# A nanobody against NADPH-dependent 7-cyano-7-deazaguanine reductase

The nanobody covered a helix and neighbouring loops of bacterial NADPH-dependent 7-cyano-7-deazaguanine reductase, a surface where acidic and hydrophobic side chains lay beside a run of arginines. All structures and binding changes described here were computed rather than measured.

Target: MLKAEAFPAPEVTEVTLHATEFTSICPRTGQPDFGSVVIRYRPRRRCLESKALKYYLWSFRNEGAFCESLAARIADDIVFAVNPEWVRVEVHQNIRGGIAIVAAAERGKPQR

Starting nanobody: EVQLVESGGGLVQAGGSLRLSCVASGIEDDDLFMAWYRQPPGNERDWVATIAFTFIRYADSVKGRFTVSRDNAKNTLYLQMNSLEPEDTATYYCWDDQRDIWGQGTLVTVSS

The predicted pose of the binder on its target:
């Protein structure tokens, strides 16, 4: 989905995408986890298409996974889809038991 | 500049193995995003496998039978094909995503 719907990148330096209503399933309790996803990337040849991204992120509504795992999976899926120069994915999970979690994954940022 | 040259194709009996090579130059590990595609006779190119710095992914039709690897010292991408089937008959192409360049292809024919 993400790969098939990607479009040619215009001359932009960085794209930031905020998904303010992100839901998944807590693997321990089976209850919904609520939060948000922030994606920042520098495109090479292709950009993420926003409708495809919305459907992709919605697919996690019934996914039992830790937010650390989700950040890594989303980052790898974005790399596979659009091969950005770099990408950072943050998964923000709302406070639970006095703890709020922000898990971040970064990929494809070569500086040589 | 990047140039891609495939080799290692040939005629093989069903159940056999072949290793394809793609010699590539000018690609750094941090920039690595390359793929194997194949074009069966009279058909469109089909994705086979992708190798990036952080992951390797395979099409379902080849999982467990094909393996991608890279020898950085030789700037060579490999496709090890095991348990070959007649349906694997195709011209195999190496592709570099960053520059959108293809090799000339190497023909694999699997006889029954």
């Amino acid at each position: 989905m993400l790969k098939a719907e990607a479009f040619p990148a215009p001359e932009v330096t960085e794209v930031t995408l905020h998904a303010t209503e992100f839901t998944s399933i807590c693997p321990r309790t089976g209850q919904p986890d609520f939060g948000s996803v922030v994606i920042r990337y520098r495109p090479r040849r292709r950009c993420l298409e926003s409708k495809a991204l919305k459907y992709y992120l919605w697919s996690f509504r019934n996914e039992g996974a830790f937010c650390e795992s989700l950040a890594a999976r989303i980052a790898d899926d974005i790399v596979f889809a659009v091969n950005p120069e770099w990408v950072r994915v943050e998964v923000h999970q709302n406070i639970r038991g006095g703890i709020a979690i922000v898990a971040a994954a970064e990929r494809g940022k070569p500086q040589r | 500049e990047v140039q891609l040259v495939e080799s290692g194709g040939g005629l093989v009996q069903a159940g056999g193995s072949l290793r394809l090579s793609c010699v590539a130059s000018g690609i750094e590990d941090d920039d690595l995003f390359m793929a194997w595609y194949r074009q069966p006779p009279g058909n469109e190119r089909d994705w086979v496998a992708t190798i990036a710095f952080t992951f390797i992914r395979y099409a379902d039709s080849v999982k467990g039978r094909f393996t991608v690897s890279r020898d950085n010292a030789k700037n060579t991408l490999y496709l090890q094909m095991n348990s070959l089937e007649p349906e694997d008959t195709a011209t195999y192409y190496c592709w570099d995503d960053q520059r959108d360049i293809w090799g000339q292809g190497t023909l694999v024919t699997v006889s029954s």

Numbering is sequential along each chain, with no antibody scheme applied. Every replacement was in the nanobody, and each mutant was compared with the template, the best design up to that point.

## The helix and the arginine loop

The first mutant was Asp30→Asn + Phe33→Tyr + Arg57→Ile + Asp100→Phe. Asp30 had no steady partner, Phe33 lay against the target's Val79, Phe80 and Asn83, and Arg57 and Asp100 formed salt bridges with its Asp77 and Arg45, respectively. Interaction was predicted to be strongly disfavoured. No reliable pose emerged, perhaps because two charge pairs were gone.

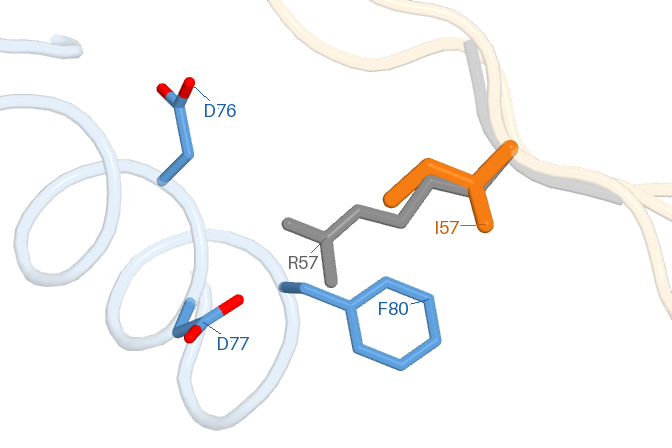
Arg57→Ile overlaid on the template's pose near target Asp77 and Phe80, with the old side chain gray, the new orange and the target blue. Only one of the repeated predictions is pictured each time, with dashes for its possible hydrogen bonds; the text counts only contacts that most of the models share.

Asp31→Asn + Thr54→Ile + Phe55→Met + Asp97→Ser followed. On the target, Asp31 had paired with Arg44, Thr54 had touched Arg107, Phe55 had covered Asp76, Val79 and Phe80, and Asp97 had engaged Arg45, Arg46 and Asn83. The mutant showed a large loss of predicted affinity and could not be placed confidently. Neutralising two aspartates facing arginines was a plausible cause.

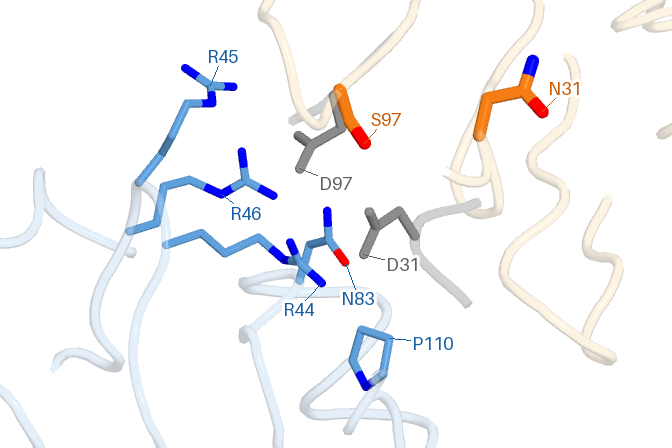
Asp97→Ser and Asp31→Asn overlaid on the template's pose near target Arg44, Arg45 and Arg46.

Asp30→Glu + Phe55→Trp + Arg57→Ser + Asp100→Ile altered a helix-covering ring and the partners of the target's Asp77 and Arg45. The computed result was a severe loss of binding, with no settled pose. Neither serine nor isoleucine could supply the missing charges.

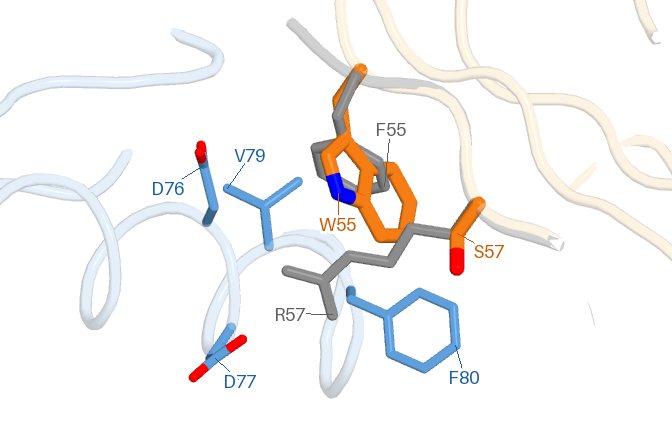
Phe55→Trp and Arg57→Ser overlaid on the template's pose near target Asp76, Asp77 and Phe80.

Asp30→Val + Phe33→Leu + Thr50→Ser + Asp97→Gly trimmed two residues touching the target's Phe80 and removed the carboxylate shared by its Arg45 and Arg46. This weakened the modelled interaction. The pose was uncertain, and the lost carboxylate was the likeliest explanation.

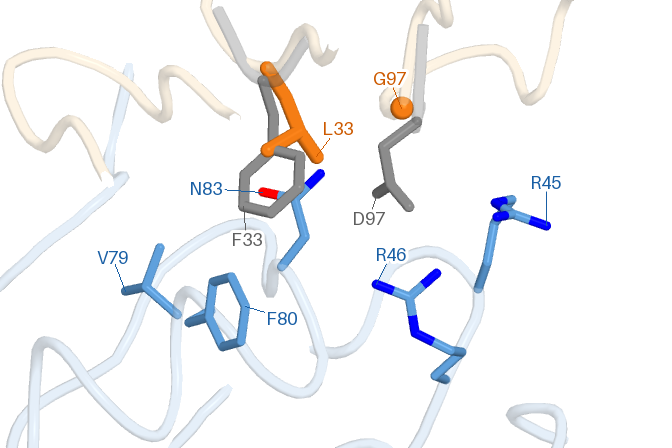
Phe33→Leu and Asp97→Gly overlaid on the template's pose near target Arg45, Arg46 and Phe80.

Phe55→Ile + Arg57→Tyr + Asp97→Gly + Asp100→Gly changed residues facing both the target's helix and its arginine loop. The mutant appeared a much weaker binder in the model. It had no dependable pose, consistent with losing three charged partners together.

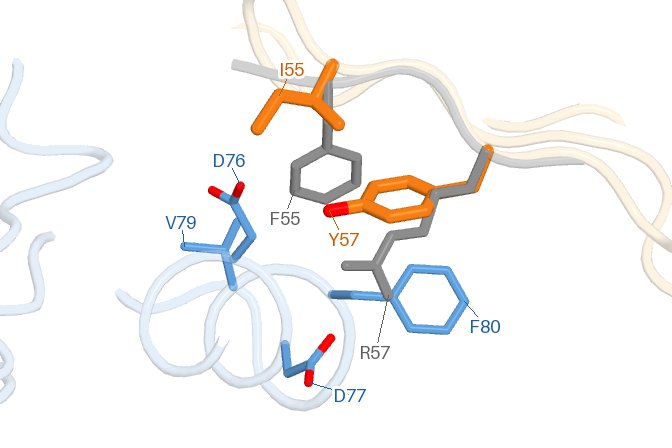
Arg57→Tyr and Phe55→Ile overlaid on the template's pose near target Asp77, Val79 and Phe80.

## CDR1 and CDR2 around the target's Phe80

Asp30→Asn + Phe33→His + Thr54→Ser + Phe55→Ser replaced both rings lying on the target's Val79 and Phe80, along with the threonine at its Arg107. Predicted binding was essentially unaffected. In a shifted pose, His33 hydrogen-bonded to the target's Asn83 and Ser55 to its Asp76. The nanobody's Trp47 left Phe80, while its Phe53 settled on the target's Val79, Arg107 and Gly108. These new contacts may have offset the lost packing.

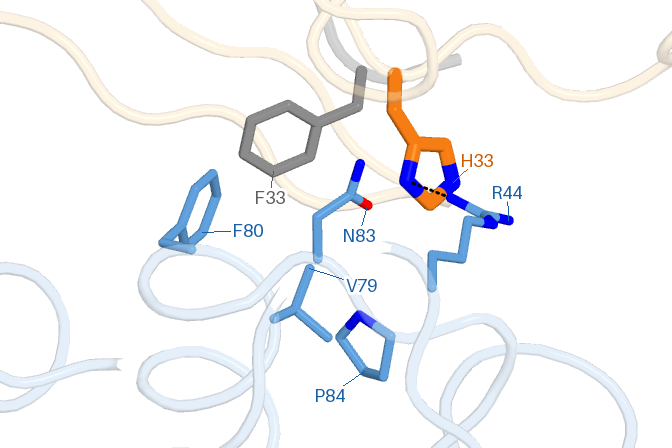
Phe33→His beside target Val79, Phe80 and Asn83.

Asp30→Ser alone changed a residue with no persistent contact. The mutant showed about the same computed affinity as the template. Serine only grazed the target's Arg44 and Lys109, suggesting that this position contributed little in that pose.

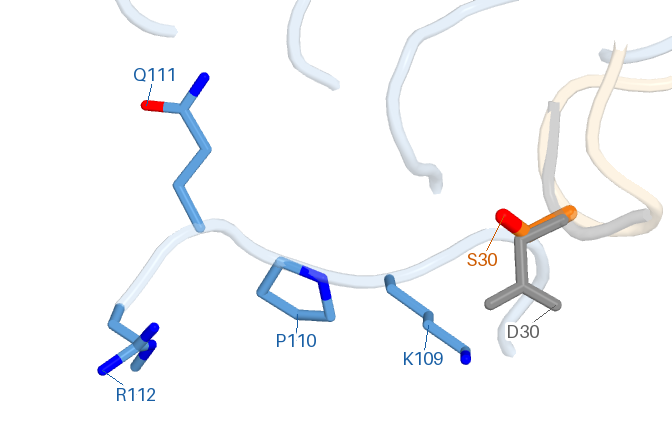
Asp30→Ser near target Lys109 and Pro110.

Asp30→Tyr + Thr50→Ser + Phe55→Val + Arg57→Ser shortened three side chains around the target's Phe80, including the partner of its Asp77. The predicted result was a large loss of binding. No convincing pose remained, possibly because packing and charge were reduced together.

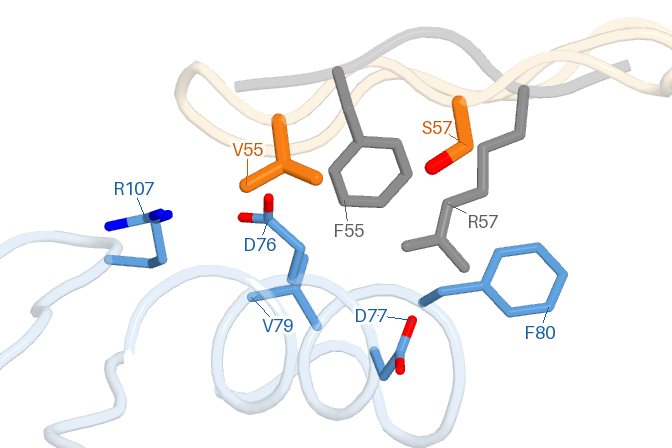
Phe55→Val and Arg57→Ser near target Asp77, Val79 and Phe80.

Asp30→Gln + Asp31→Trp + Phe33→Thr + Arg57→Tyr replaced the partners of the target's Arg44 and Asp77 and a ring on its helix. This greatly weakened the modelled interaction and left the pose unresolved. As in every earlier mutant lacking Arg57, the broken bridge to Asp77 was a possible cause.

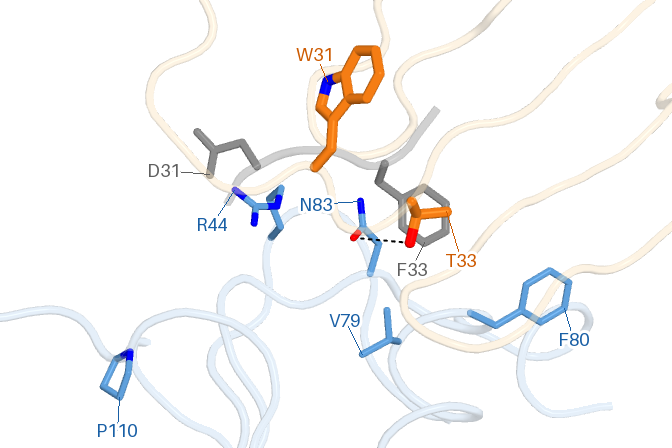
Phe33→Thr and Asp31→Trp near target Arg44, Phe80 and Asn83.

Phe33→Tyr alone added a hydroxyl to the ring resting on the target's Val79, Phe80 and Asn83. The mutant was predicted to be a stronger binder and became the template. Tyrosine kept that packing and gained hydrogen bonds to the target's Lys3 and the backbone of its Phe80, which probably explained the gain. Its presence in the first mutant had evidently not compensated for the other replacements.

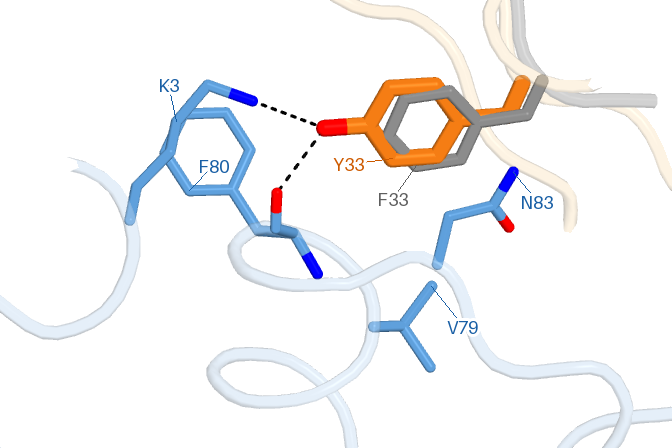
Phe33→Tyr beside target Lys3, Phe80 and Asn83.

Phe55→Trp alone enlarged the ring over the target's Asp76, Val79 and Phe80. Interaction was disfavoured in the prediction. Tryptophan retained these contacts and hydrogen-bonded to Asp76, but the nanobody's Thr54 lost its own bond to Asp76, present in this template, and its contact with the target's Arg107. The indole may have been too bulky for the site.

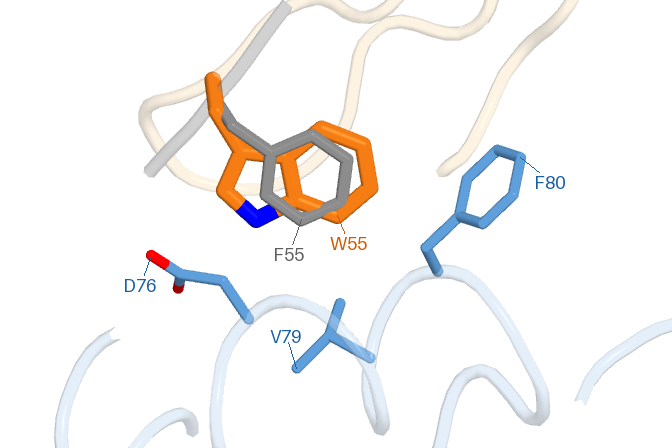
Phe55→Trp beside target Asp76, Val79 and Phe80.

## CDR3 and the target's Arg44 to Arg46

Phe55→Trp + Arg57→Tyr + Asp97→Leu + Gln98→Lys altered two helix contacts, the partner of the target's Arg45 and Arg46, and a glutamine against its Arg44. Computed affinity fell far below the template's. No trustworthy pose was found. Besides the lost salt bridges, a lysine facing arginines could have been repulsive.

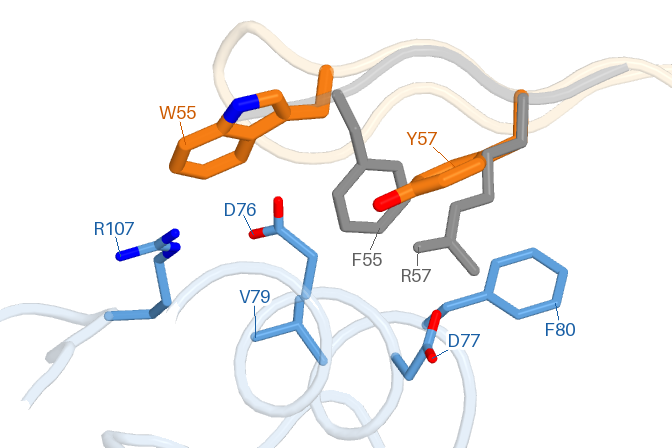
Phe55→Trp and Arg57→Tyr overlaid on the template's pose near target Asp76, Asp77 and Phe80.

Tyr33→His + Ala52→Arg + Asp97→Trp + Asp100→Glu changed the tyrosine bonded to the target's Lys3, an alanine skimming its Val79, and both CDR3 aspartates at its Arg45. The expected result was much poorer binding, with no assured pose. Glutamate preserved one charge, but tryptophan probably could not substitute for the polar network of Asp97.

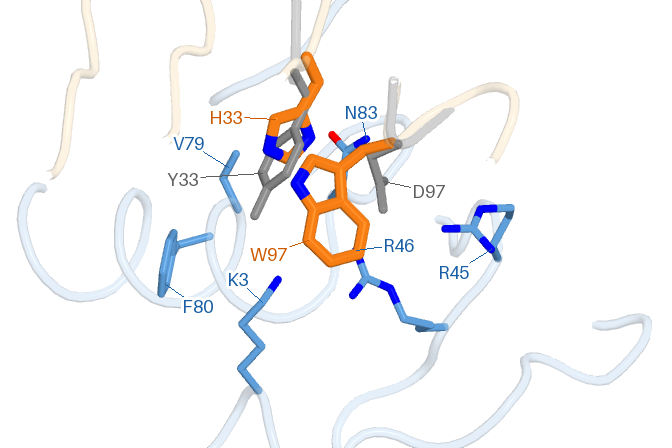
Asp97→Trp and Tyr33→His overlaid on the template's pose near target Lys3, Arg45 and Arg46.

Leu32→His + Tyr33→Leu + Phe55→Leu + Gln98→Asn replaced a residue without steady contacts, both rings on the target's Phe80, and the glutamine at its Arg44. This strengthened the predicted interaction, and all four replacements were carried forward. Both leucines packed on Phe80, and the Leu33 backbone bonded to the target's Asn83. Asn98 added hydrogen bonds to Asn83 and, through a backbone contact, to the target's Arg45, while His32 only brushed the surface.

The pose also shifted. The nanobody's Asp30 took over the Arg44 salt bridge from Asp31, its Phe53 reached the target's Val79 and Arg107, and its Trp47 and Thr54 lost contacts. The new fit as a whole may have been responsible, since no replacement was isolated.

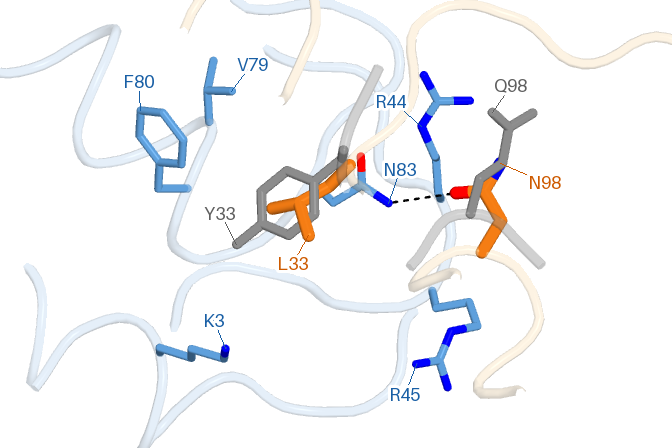
Tyr33→Leu and Gln98→Asn near target Arg44, Arg45, Phe80 and Asn83.

## The helix and its adjoining strands

His32→Gln + Thr50→Ile + Phe53→Trp + Leu55→Val changed a marginal contact, two residues on the target's Phe80, and the ring spanning its Val79, Arg107 and Gly108. The mutant appeared a far weaker binder in the model. Trp53 additionally reached the target's Glu85, but Val55 no longer touched Val79, and the nanobody's Asn98 lost its bond to Asn83. These modest changes did not fully explain so large a drop.

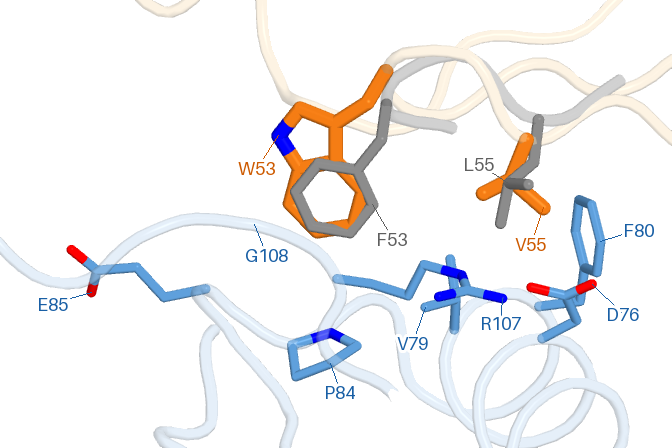
Phe53→Trp and Leu55→Val near target Val79, Glu85 and Arg107.

Leu33→Arg + Ala52→Pro + Arg57→Ile + Asp97→Gly altered two residues near the target's Phe80 and the partners of its Asp77, Arg45 and Arg46. Interaction was predicted to be heavily disfavoured, and no credible pose resulted. Removing both charged anchors was again a likely reason.

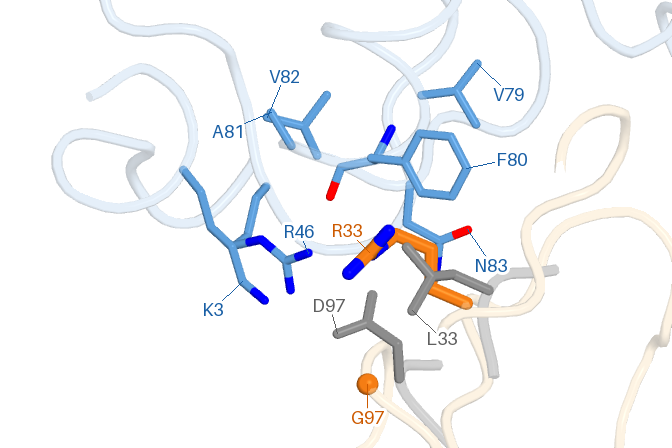
Leu33→Arg and Asp97→Gly overlaid on the template's pose near target Arg46, Phe80 and Asn83.

In Thr50→Ser + Thr54→Asp + Ile56→Thr + Arg99→Asn, Thr50 had rested on the target's Phe80 and Ile56 had grazed it, while the other two lacked steady partners. The mutant gained predicted affinity and became the template. Its new side chains added no contacts, but the nanobody's Ala52 now packed on Phe80. Closer seating or less positive charge near the target's arginines might have helped, although neither was tested alone.

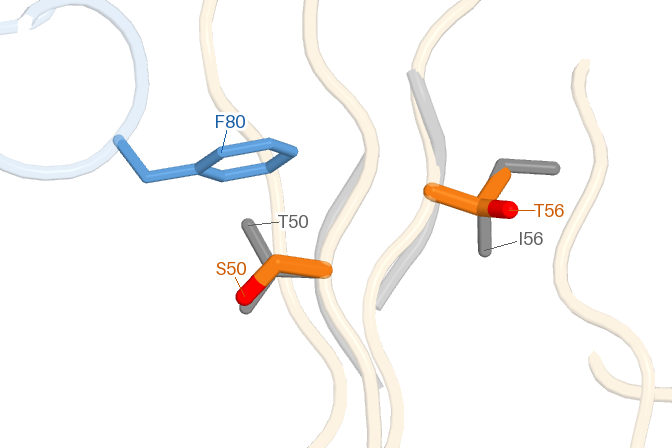
Thr50→Ser and Ile56→Thr beside target Phe80.

## Requirements of the target surface

This last mutant was the best overall, with a confidently modelled interface and far better predicted binding than the starting nanobody. It carried His32, Leu33, Ser50, Asp54, Leu55, Thr56, Asn98 and Asn99.

Final nanobody: EVQLVESGGGLVQAGGSLRLSCVASGIEDDDHLMAWYRQPPGNERDWVASIAFDLTRYADSVKGRFTVSRDNAKNTLYLQMNSLEPEDTATYYCWDDNNDIWGQGTLVTVSS

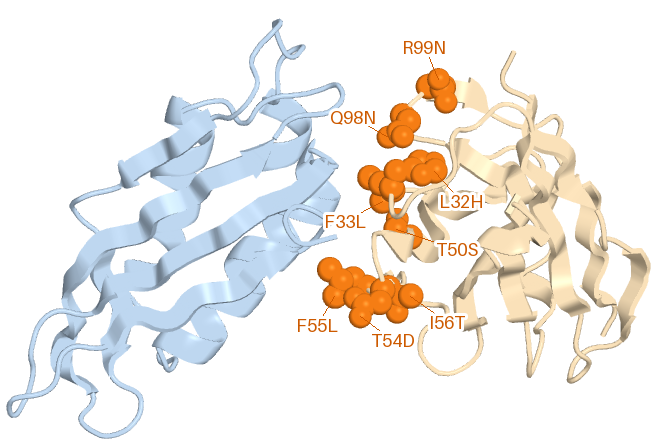
The final complex, with the target pale blue, the nanobody pale orange and side chains differing from the start as orange spheres.

The predictions favoured a hydrophobic centre flanked by complementary charges. Nanobody Arg57 paired with the target's Asp77, and nanobody Asp97 with its Arg45, Arg46 and Asn83. Every mutant lacking either fared worse, as did those replacing Asp100 beside Arg45, though always in combination with other replacements.

Around the target's Val79 and Phe80, the preferred design used leucines at nanobody positions 33 and 55, small residues at 50 and 52, and phenylalanine at 53. Aromatic rings were not essential at 33 or 55, although tyrosine outperformed phenylalanine at 33. A short amide at 98 suited the target's Asn83. The predictions argued against tryptophan at 55 and, most consistently, against giving up the charges at 57 and 97.